User: The target is an Arc family DNA-binding protein from Methylobacterium: MTQGGRDDRKRIGRPLKNPEQGKRLNVMFRLGEARKDQLMQAAEIAGRSMSEEIEKRIEESFVISGIDNYLEWERENFSAQSELRRLEGMCGGRENFEFSWFIGEKLRGIRMKLGIKADTPINDVPEQDRRRMMEELITALPLRFGVFDTE
The starting minibinder is: MSEEEEEEEEEREEYKALFRELKRLVKEFKKLKKKISDGDEEAVEDLDKVRDALLQVINAIWVLFLKQISRR

The predicted pose of the binder on its target:
Amino acid sequence: MTQGGRDDRKRIGRPLKNPEQGKRLNVMFRLGEARKDQLMQAAEIAGRSMSEEIEKRIEESFVISGIDNYLEWERENFSAQSELRRLEGMCGGRENFEFSWFIGEKLRGIRMKLGIKADTPINDVPEQDRRRMMEELITALPLRFGVFDTE
Amino acid sequence: MSEEEEEEEEEREEYKALFRELKRLVKEFKKLKKKISDGDEEAVEDLDKVRDALLQVINAIWVLFLKQISRR
Repeated sequence: MTQGGRDDRKRIGRPLKNPEQGKRLNVMFRLGEARKDQLMQAAEIAGRSMSEEIEKRIEESFVISGIDNYLEWERENFSAQSELRRLEGMCGGRENFEFSWFIGEKLRGIRMKLGIKADTPINDVPEQDRRRMMEELITALPLRFGVFDTE
Repeated sequence: MSEEEEEEEEEREEYKALFRELKRLVKEFKKLKKKISDGDEEAVEDLDKVRDALLQVINAIWVLFLKQISRR
């Protein structure tokens, strides 16, 4: 079986279809003793026949070992790292990014605790609740971030 | 420079300004807490104003942060 350079991305990134499993063709090949033993053991652990184990591994090979699958994985990794670097830059650095994430999670938790909907504008929150929110936030701030350890 | 690049630069400058104001307010909050601890009862009203301003700034930081992560 050869892997072509045509629209391979669609085929490589997609699992094999069941209709082709219904049309099984005989294939004969030879294996060394060590490889045969490995497949036999794997089939036994998986609770399937030797033929089923081989077919599954061939299917997986086409799904995960294609050049297009590898290149797509690399692009996704690089894109995610680039997005994190962009966000850190927008915030003015990693410390500010981490603070923004931390304080947002705290605000969300405090809103849930006080029964304040997430989309309620802060100025529509009653003054007593805003005071409570800030007291809880201030208690957390000096413990987490050195930027607030000013003299 | 594209419209998107100009917007991102404005947001980056806004972030800087918000964090600068946050640091200022934290210093003021700590100073006022000490005054109240030392018996200056007139500082209580100022502390309440600073407390609300802190919440407003923190909320603004969060709103701007959500805008950045939701841009995708």
Where do they meet?

Model: The binder's two helices cover a largely helical, hydrophobic site, including target residues Met90, Phe99, Ile103, Met134 and Phe148. Below, positions up to 72 are the binder's and higher ones the target's. All structures and binding effects are computed predictions, not measurements.

User: What does E8F+N59D+F65R do? Glu8 touches Met90, Asn59 touches Ile122, and Phe65 sits against Cys91, Phe97, Ser100 and Trp101.

Model: It underperforms badly in silico, with no reliable placement of the binder. Putting charges against hydrophobic surfaces is a plausible cause.

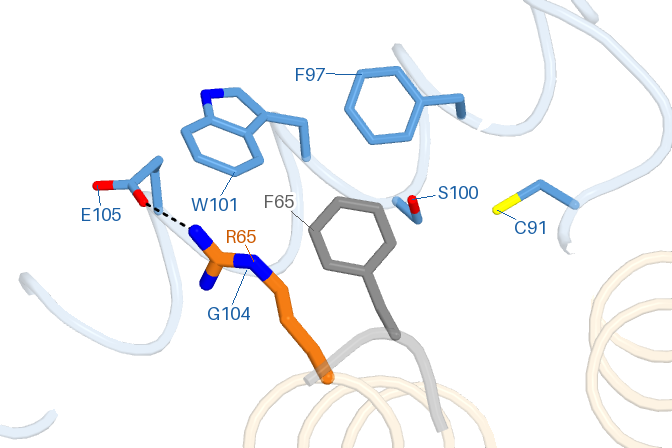
F65R near the target's Phe97 and Trp101, with old side chains gray, new ones orange and target residues blue. Throughout, dashed lines are the polar contacts of just the one model drawn; the text follows the consensus of the predictions, so the two can differ.

User: And L22F+I58L? Leu22 touches Phe99, while Ile58 meets Ile103, Leu107, Met134 and Leu137.

Model: The modelled interface improves, making this the running best. Phe22 adds Val147, and Leu58 lies against Phe99, Ile103 and Met134. Together they may fit around Phe99 more snugly.

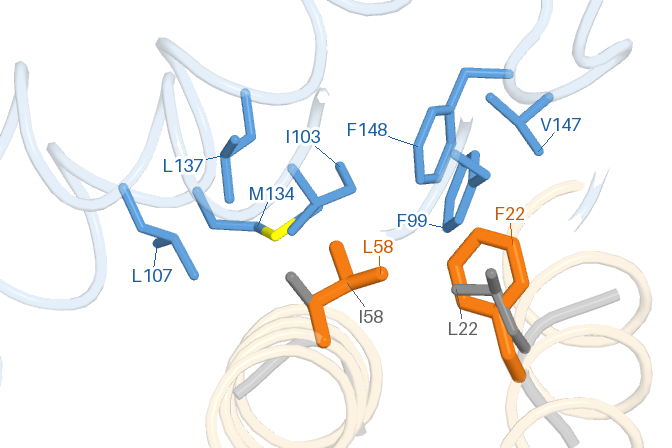
L22F and I58L beside the target's Phe99, Ile103 and Val147.

User: What about E11R+F19Y+K30R? Glu11 grazes Met90, Phe19 contacts Asn96 and Phe99, and Lys30 brushes the loop around Phe148.

Model: This is predicted to weaken binding. Arg11 reaches Met90, Tyr19 keeps the same partners, and Arg30 hydrogen-bonds to Val147's backbone, so the contacts don't explain the loss.

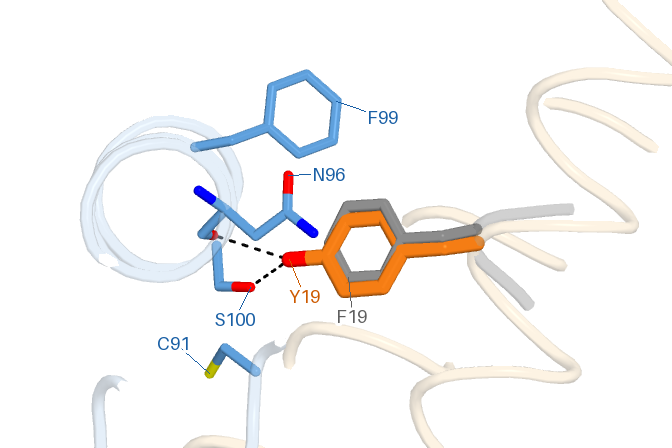
F19Y beside the target's Asn96 and Phe99.

User: How does F19M+L58A fare? Both original residues touch Phe99, with Leu58 also on Ile103 and Met134.

Model: The modelled interface deteriorates sharply. Met19 keeps its neighbors, but Ala58 hardly reaches the target, probably leaving a hydrophobic hollow unfilled.

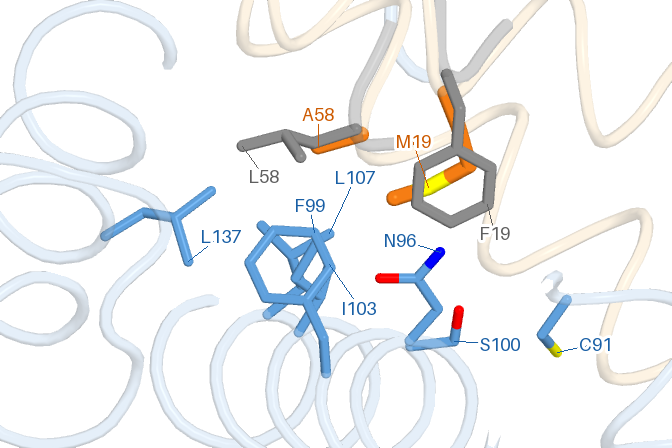
F19M and L58A near the target's Phe99 and Ile103.

User: And F19W+F29Y? Phe19 rests on Asn96 and Phe99, Phe29 on Ile138 and Phe148.

Model: The pair underperforms in silico. Both new rings keep those partners, so the cause is unclear.

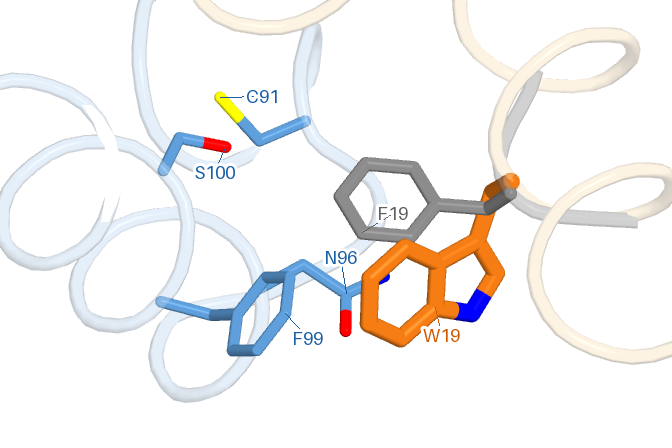
F19W beside the target's Asn96 and Phe99.

User: What of K23H+R51M+Q68M? Lys23 has no stable contact, Arg51 touches Met134 near Arg131, and Gln68 skims Arg86, Leu87 and Met90.

Model: Binding is predicted to strengthen, and this becomes the running best. Met51 contacts Met134, Glu135 and Ile138, Met68 settles against Met90, and His23 stays free. Relieving repulsion from Arg131 and adding nonpolar contact probably both help.

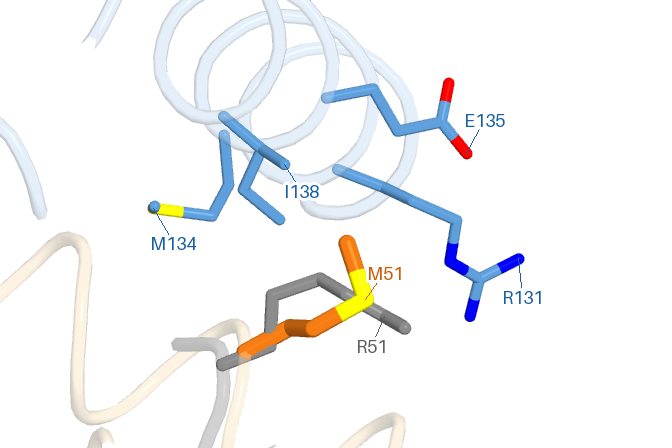
R51M among the target's Arg131, Met134, Glu135 and Ile138.

User: How about F22L+K30R+L58F? Phe22 touches Phe99, Lys30 touches Phe148 and Asp149, and Leu58 meets Phe99, Ile103 and Met134.

Model: The modelled interface deteriorates. Leu22 keeps Phe99, Arg30 bonds to Val147's backbone, and Phe58 additionally reaches Leu137, Leu141 and Phe148. More contact need not mean better fit: the ring may crowd the hollow, though either other substitution could be responsible.

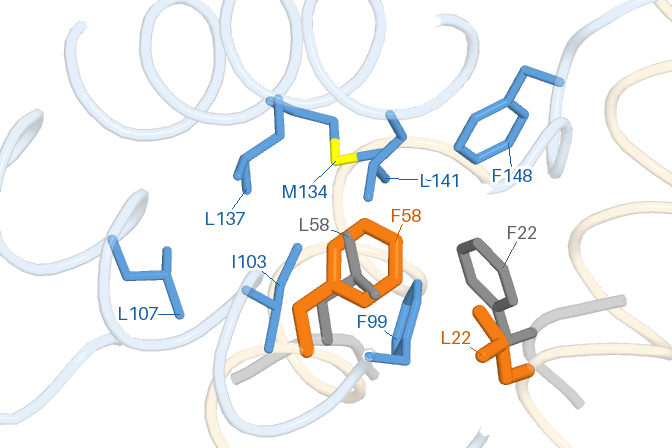
F22L and L58F near the target's Phe99, Leu137 and Phe148.

User: And I61V+F65L? Ile61 grazes Ser100, and Phe65 contacts Cys91, Phe97, Ser100 and Trp101.

Model: Predicted binding holds about level, so the running best stays. Val61 meets Ser100, and Leu65 loses only Cys91, suggesting that this patch doesn't require an aromatic partner.

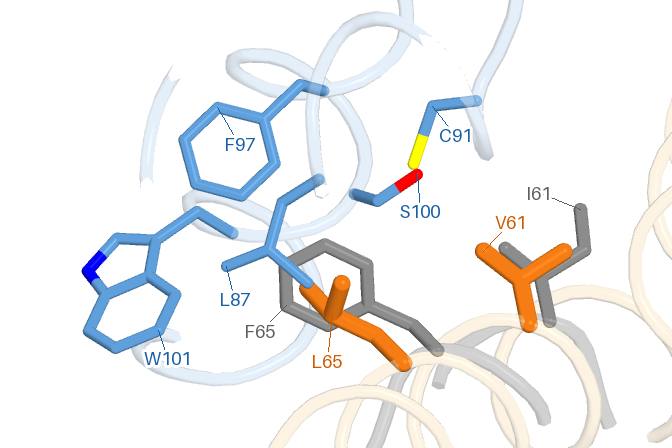
I61V and F65L beside the target's Phe97, Ser100 and Trp101.

User: What does E8L+V44K+N59V do? Glu8 brushes Arg86, Val44 has no lasting contact, and Asn59 touches Ile122.

Model: It outperforms the running best in silico and replaces it. Leu8 rests on Met90, Val59 spans Leu107 and Ile122, and Lys44 stays off the target. Matching nonpolar side chains to nonpolar surfaces is the likely benefit.

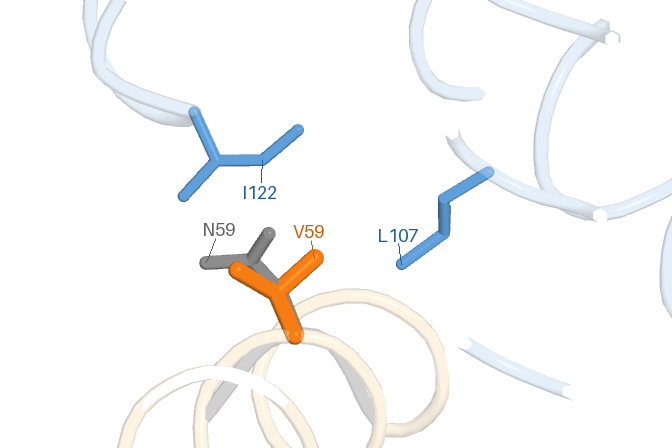
N59V near the target's Leu107 and Ile122, with the earlier binder overlaid on the new pose.

User: And L8F+Q56E+R72Y? Leu8 touches Met90, Gln56 hydrogen-bonds to Asn123, and Arg72 skims Arg86.

Model: The combination is predicted to weaken binding. Phe8 keeps Met90 and Tyr72 hydrogen-bonds to Arg86, but Glu56 loses the Asn123 bond, which may outweigh that gain.

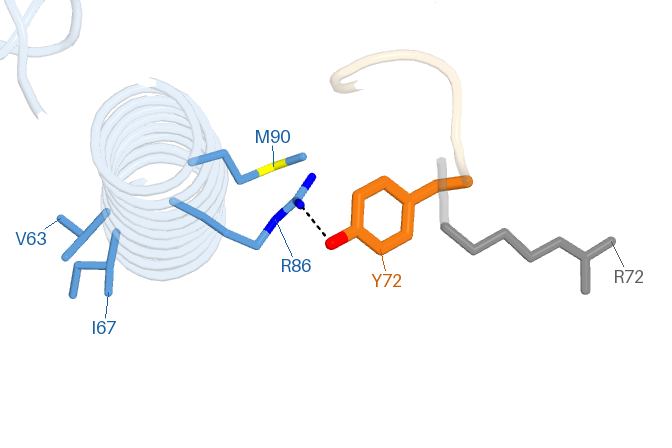
R72Y near the target's Arg86 and Met90.

User: What about F29Y+L54M? Phe29 lies against Ile138 and Phe148, Leu54 against Met134 and Phe148.

Model: The modelled interface is about as good as before, and the running best stands. Both residues keep their partners, as might be expected of conservative substitutions.

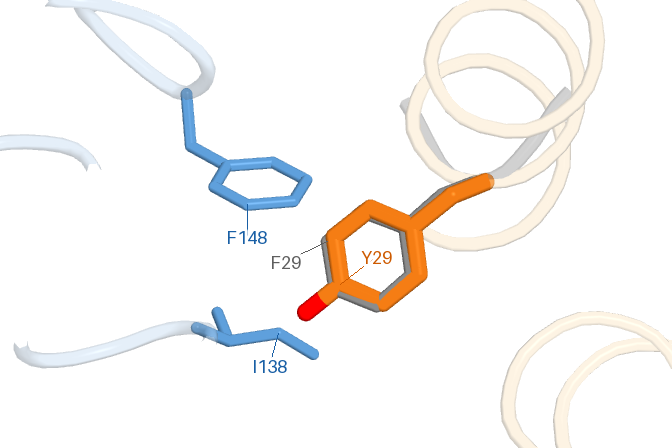
F29Y beside the target's Ile138 and Phe148.

User: And V26A+F29Y+Q56H? Val26 and Phe29 share Phe148, Phe29 also meets Ile138, and Gln56 bonds to Asn123.

Model: It roughly ties in silico and is not carried forward. Ala26 and Tyr29 retain their contacts, while His56 preserves the hydrogen bond and adds Ile122. Since Tyr29 again seems tolerated, Trp19 is the likelier liability in the earlier F19W+F29Y step.

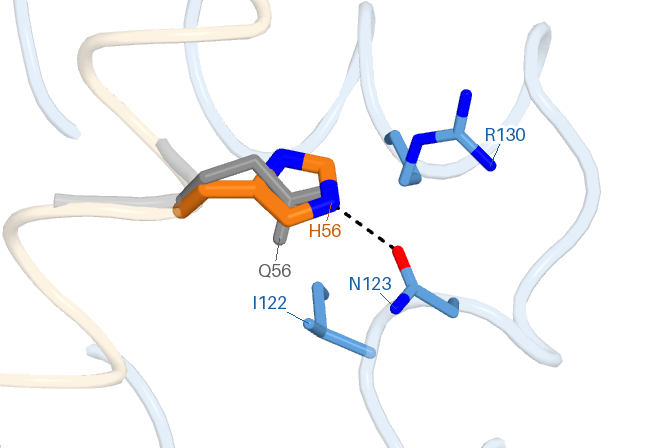
Q56H near the target's Ile122 and Asn123.

User: How does F29M+I61N+F65M fare? Phe29 covers Ile138 and Phe148, Ile61 grazes Ser100, and Phe65 spans Cys91, Phe97, Ser100 and Trp101.

Model: It underperforms in silico. Asn61 hydrogen-bonds to Ser100, but Met29 only brushes Ile138 and Met65 keeps just Phe97. Flexible methionines apparently cover these patches less well than the rings do.

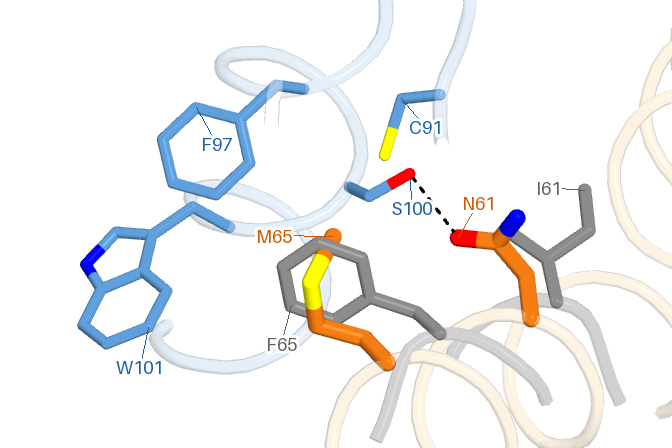
I61N and F65M near the target's Phe97, Ser100 and Trp101.

User: What of F29Y+L55R+M68F? Phe29 meets Ile138 and Phe148, Leu55 nestles among Ile122, Arg130, Met133 and Met134, and Met68 touches Met90 and Cys91.

Model: Predicted binding weakens drastically, and no dependable pose emerges. Arg55 would put a positive charge in a mostly hydrophobic pocket beside Arg130, making it the main suspect, although Phe68 may contribute.

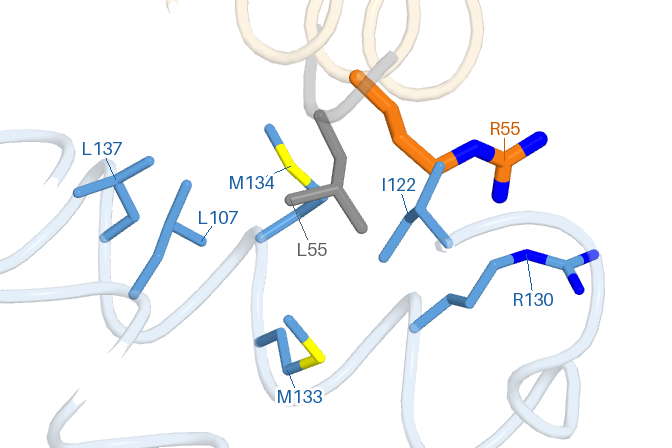
L55R near the target's Ile122, Arg130 and Met134.

User: And L8V+Y15Q+L54N? Leu8 touches Met90, Tyr15 lies on Cys91 and hydrogen-bonds to Ser100 and Asn96's backbone, and Leu54 meets Met134 and Phe148.

Model: The modelled interface deteriorates. Val8 loses Met90, Gln15 is left bonding to Cys91's backbone, and Asn54 loses Phe148. The smaller or more polar side chains probably give up too much nonpolar contact.

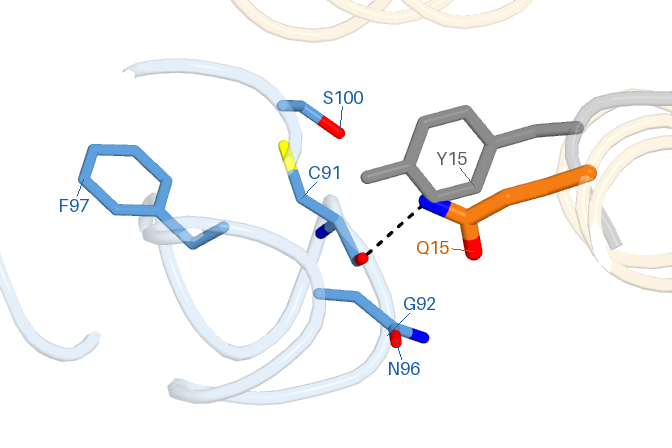
Y15Q near the target's Cys91, Asn96 and Ser100.

User: What about F22L+F29W+L55A? Phe22 contacts Phe99, Val147 and Phe148, Phe29 contacts Ile138 and Phe148, and Leu55 fills the pocket between Ile122 and Met134.

Model: This underperforms by a wide margin in silico. Leu22 loses Val147, Trp29 loses Phe148, and Ala55 retains only Met134. The salt bridge from Asp52 to Arg130 also disappears. Emptying Leu55's pocket may be the largest cost, though no variant isolates it.

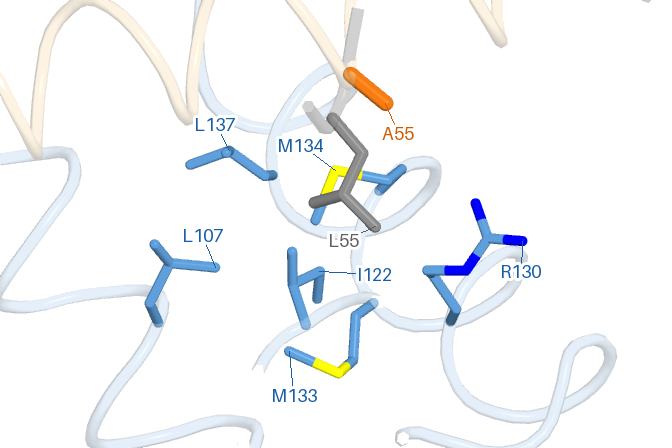
L55A near the target's Ile122, Arg130, Met133 and Met134.

User: Which design is best overall?

Model: The one carrying E8L+L22F+K23H+V44K+R51M+I58L+N59V+Q68M, which far outperforms the start in silico and has a confidently modelled interface: MSEEEEELEEEREEYKALFREFHRLVKEFKKLKKKISDGDEEAKEDLDKVMDALLQVLVAIWVLFLKMISRR

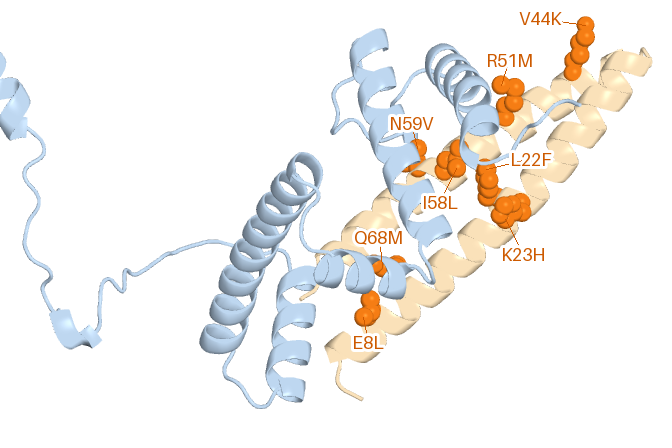
The final complex, with the target pale blue, the binder pale orange and substituted side chains as orange spheres.

User: So what does this target want from a binder?

Model: The predictions favor a continuous hydrophobic face, with Leu55 and Leu58 against the Met134 region, Phe19 and Phe22 against Phe99, and Phe or Tyr at 29 over Ile138 and Phe148. Position 65 suits Phe or Leu beside Phe97 and Trp101, and 54 suits Leu or Met. Nonpolar Leu8, Met51, Val59 and Met68 extend that face.

The favored designs also keep polar anchors: Tyr15 to Asn96 and Ser100, Asp52 to Arg130, and Gln or His at 56 to Asn123. The predictions disfavor charges at 55, 59 or 65, alanine at 55 or 58, and larger rings at 19 or 58. Because substitutions come in groups, each single-position preference remains an inference.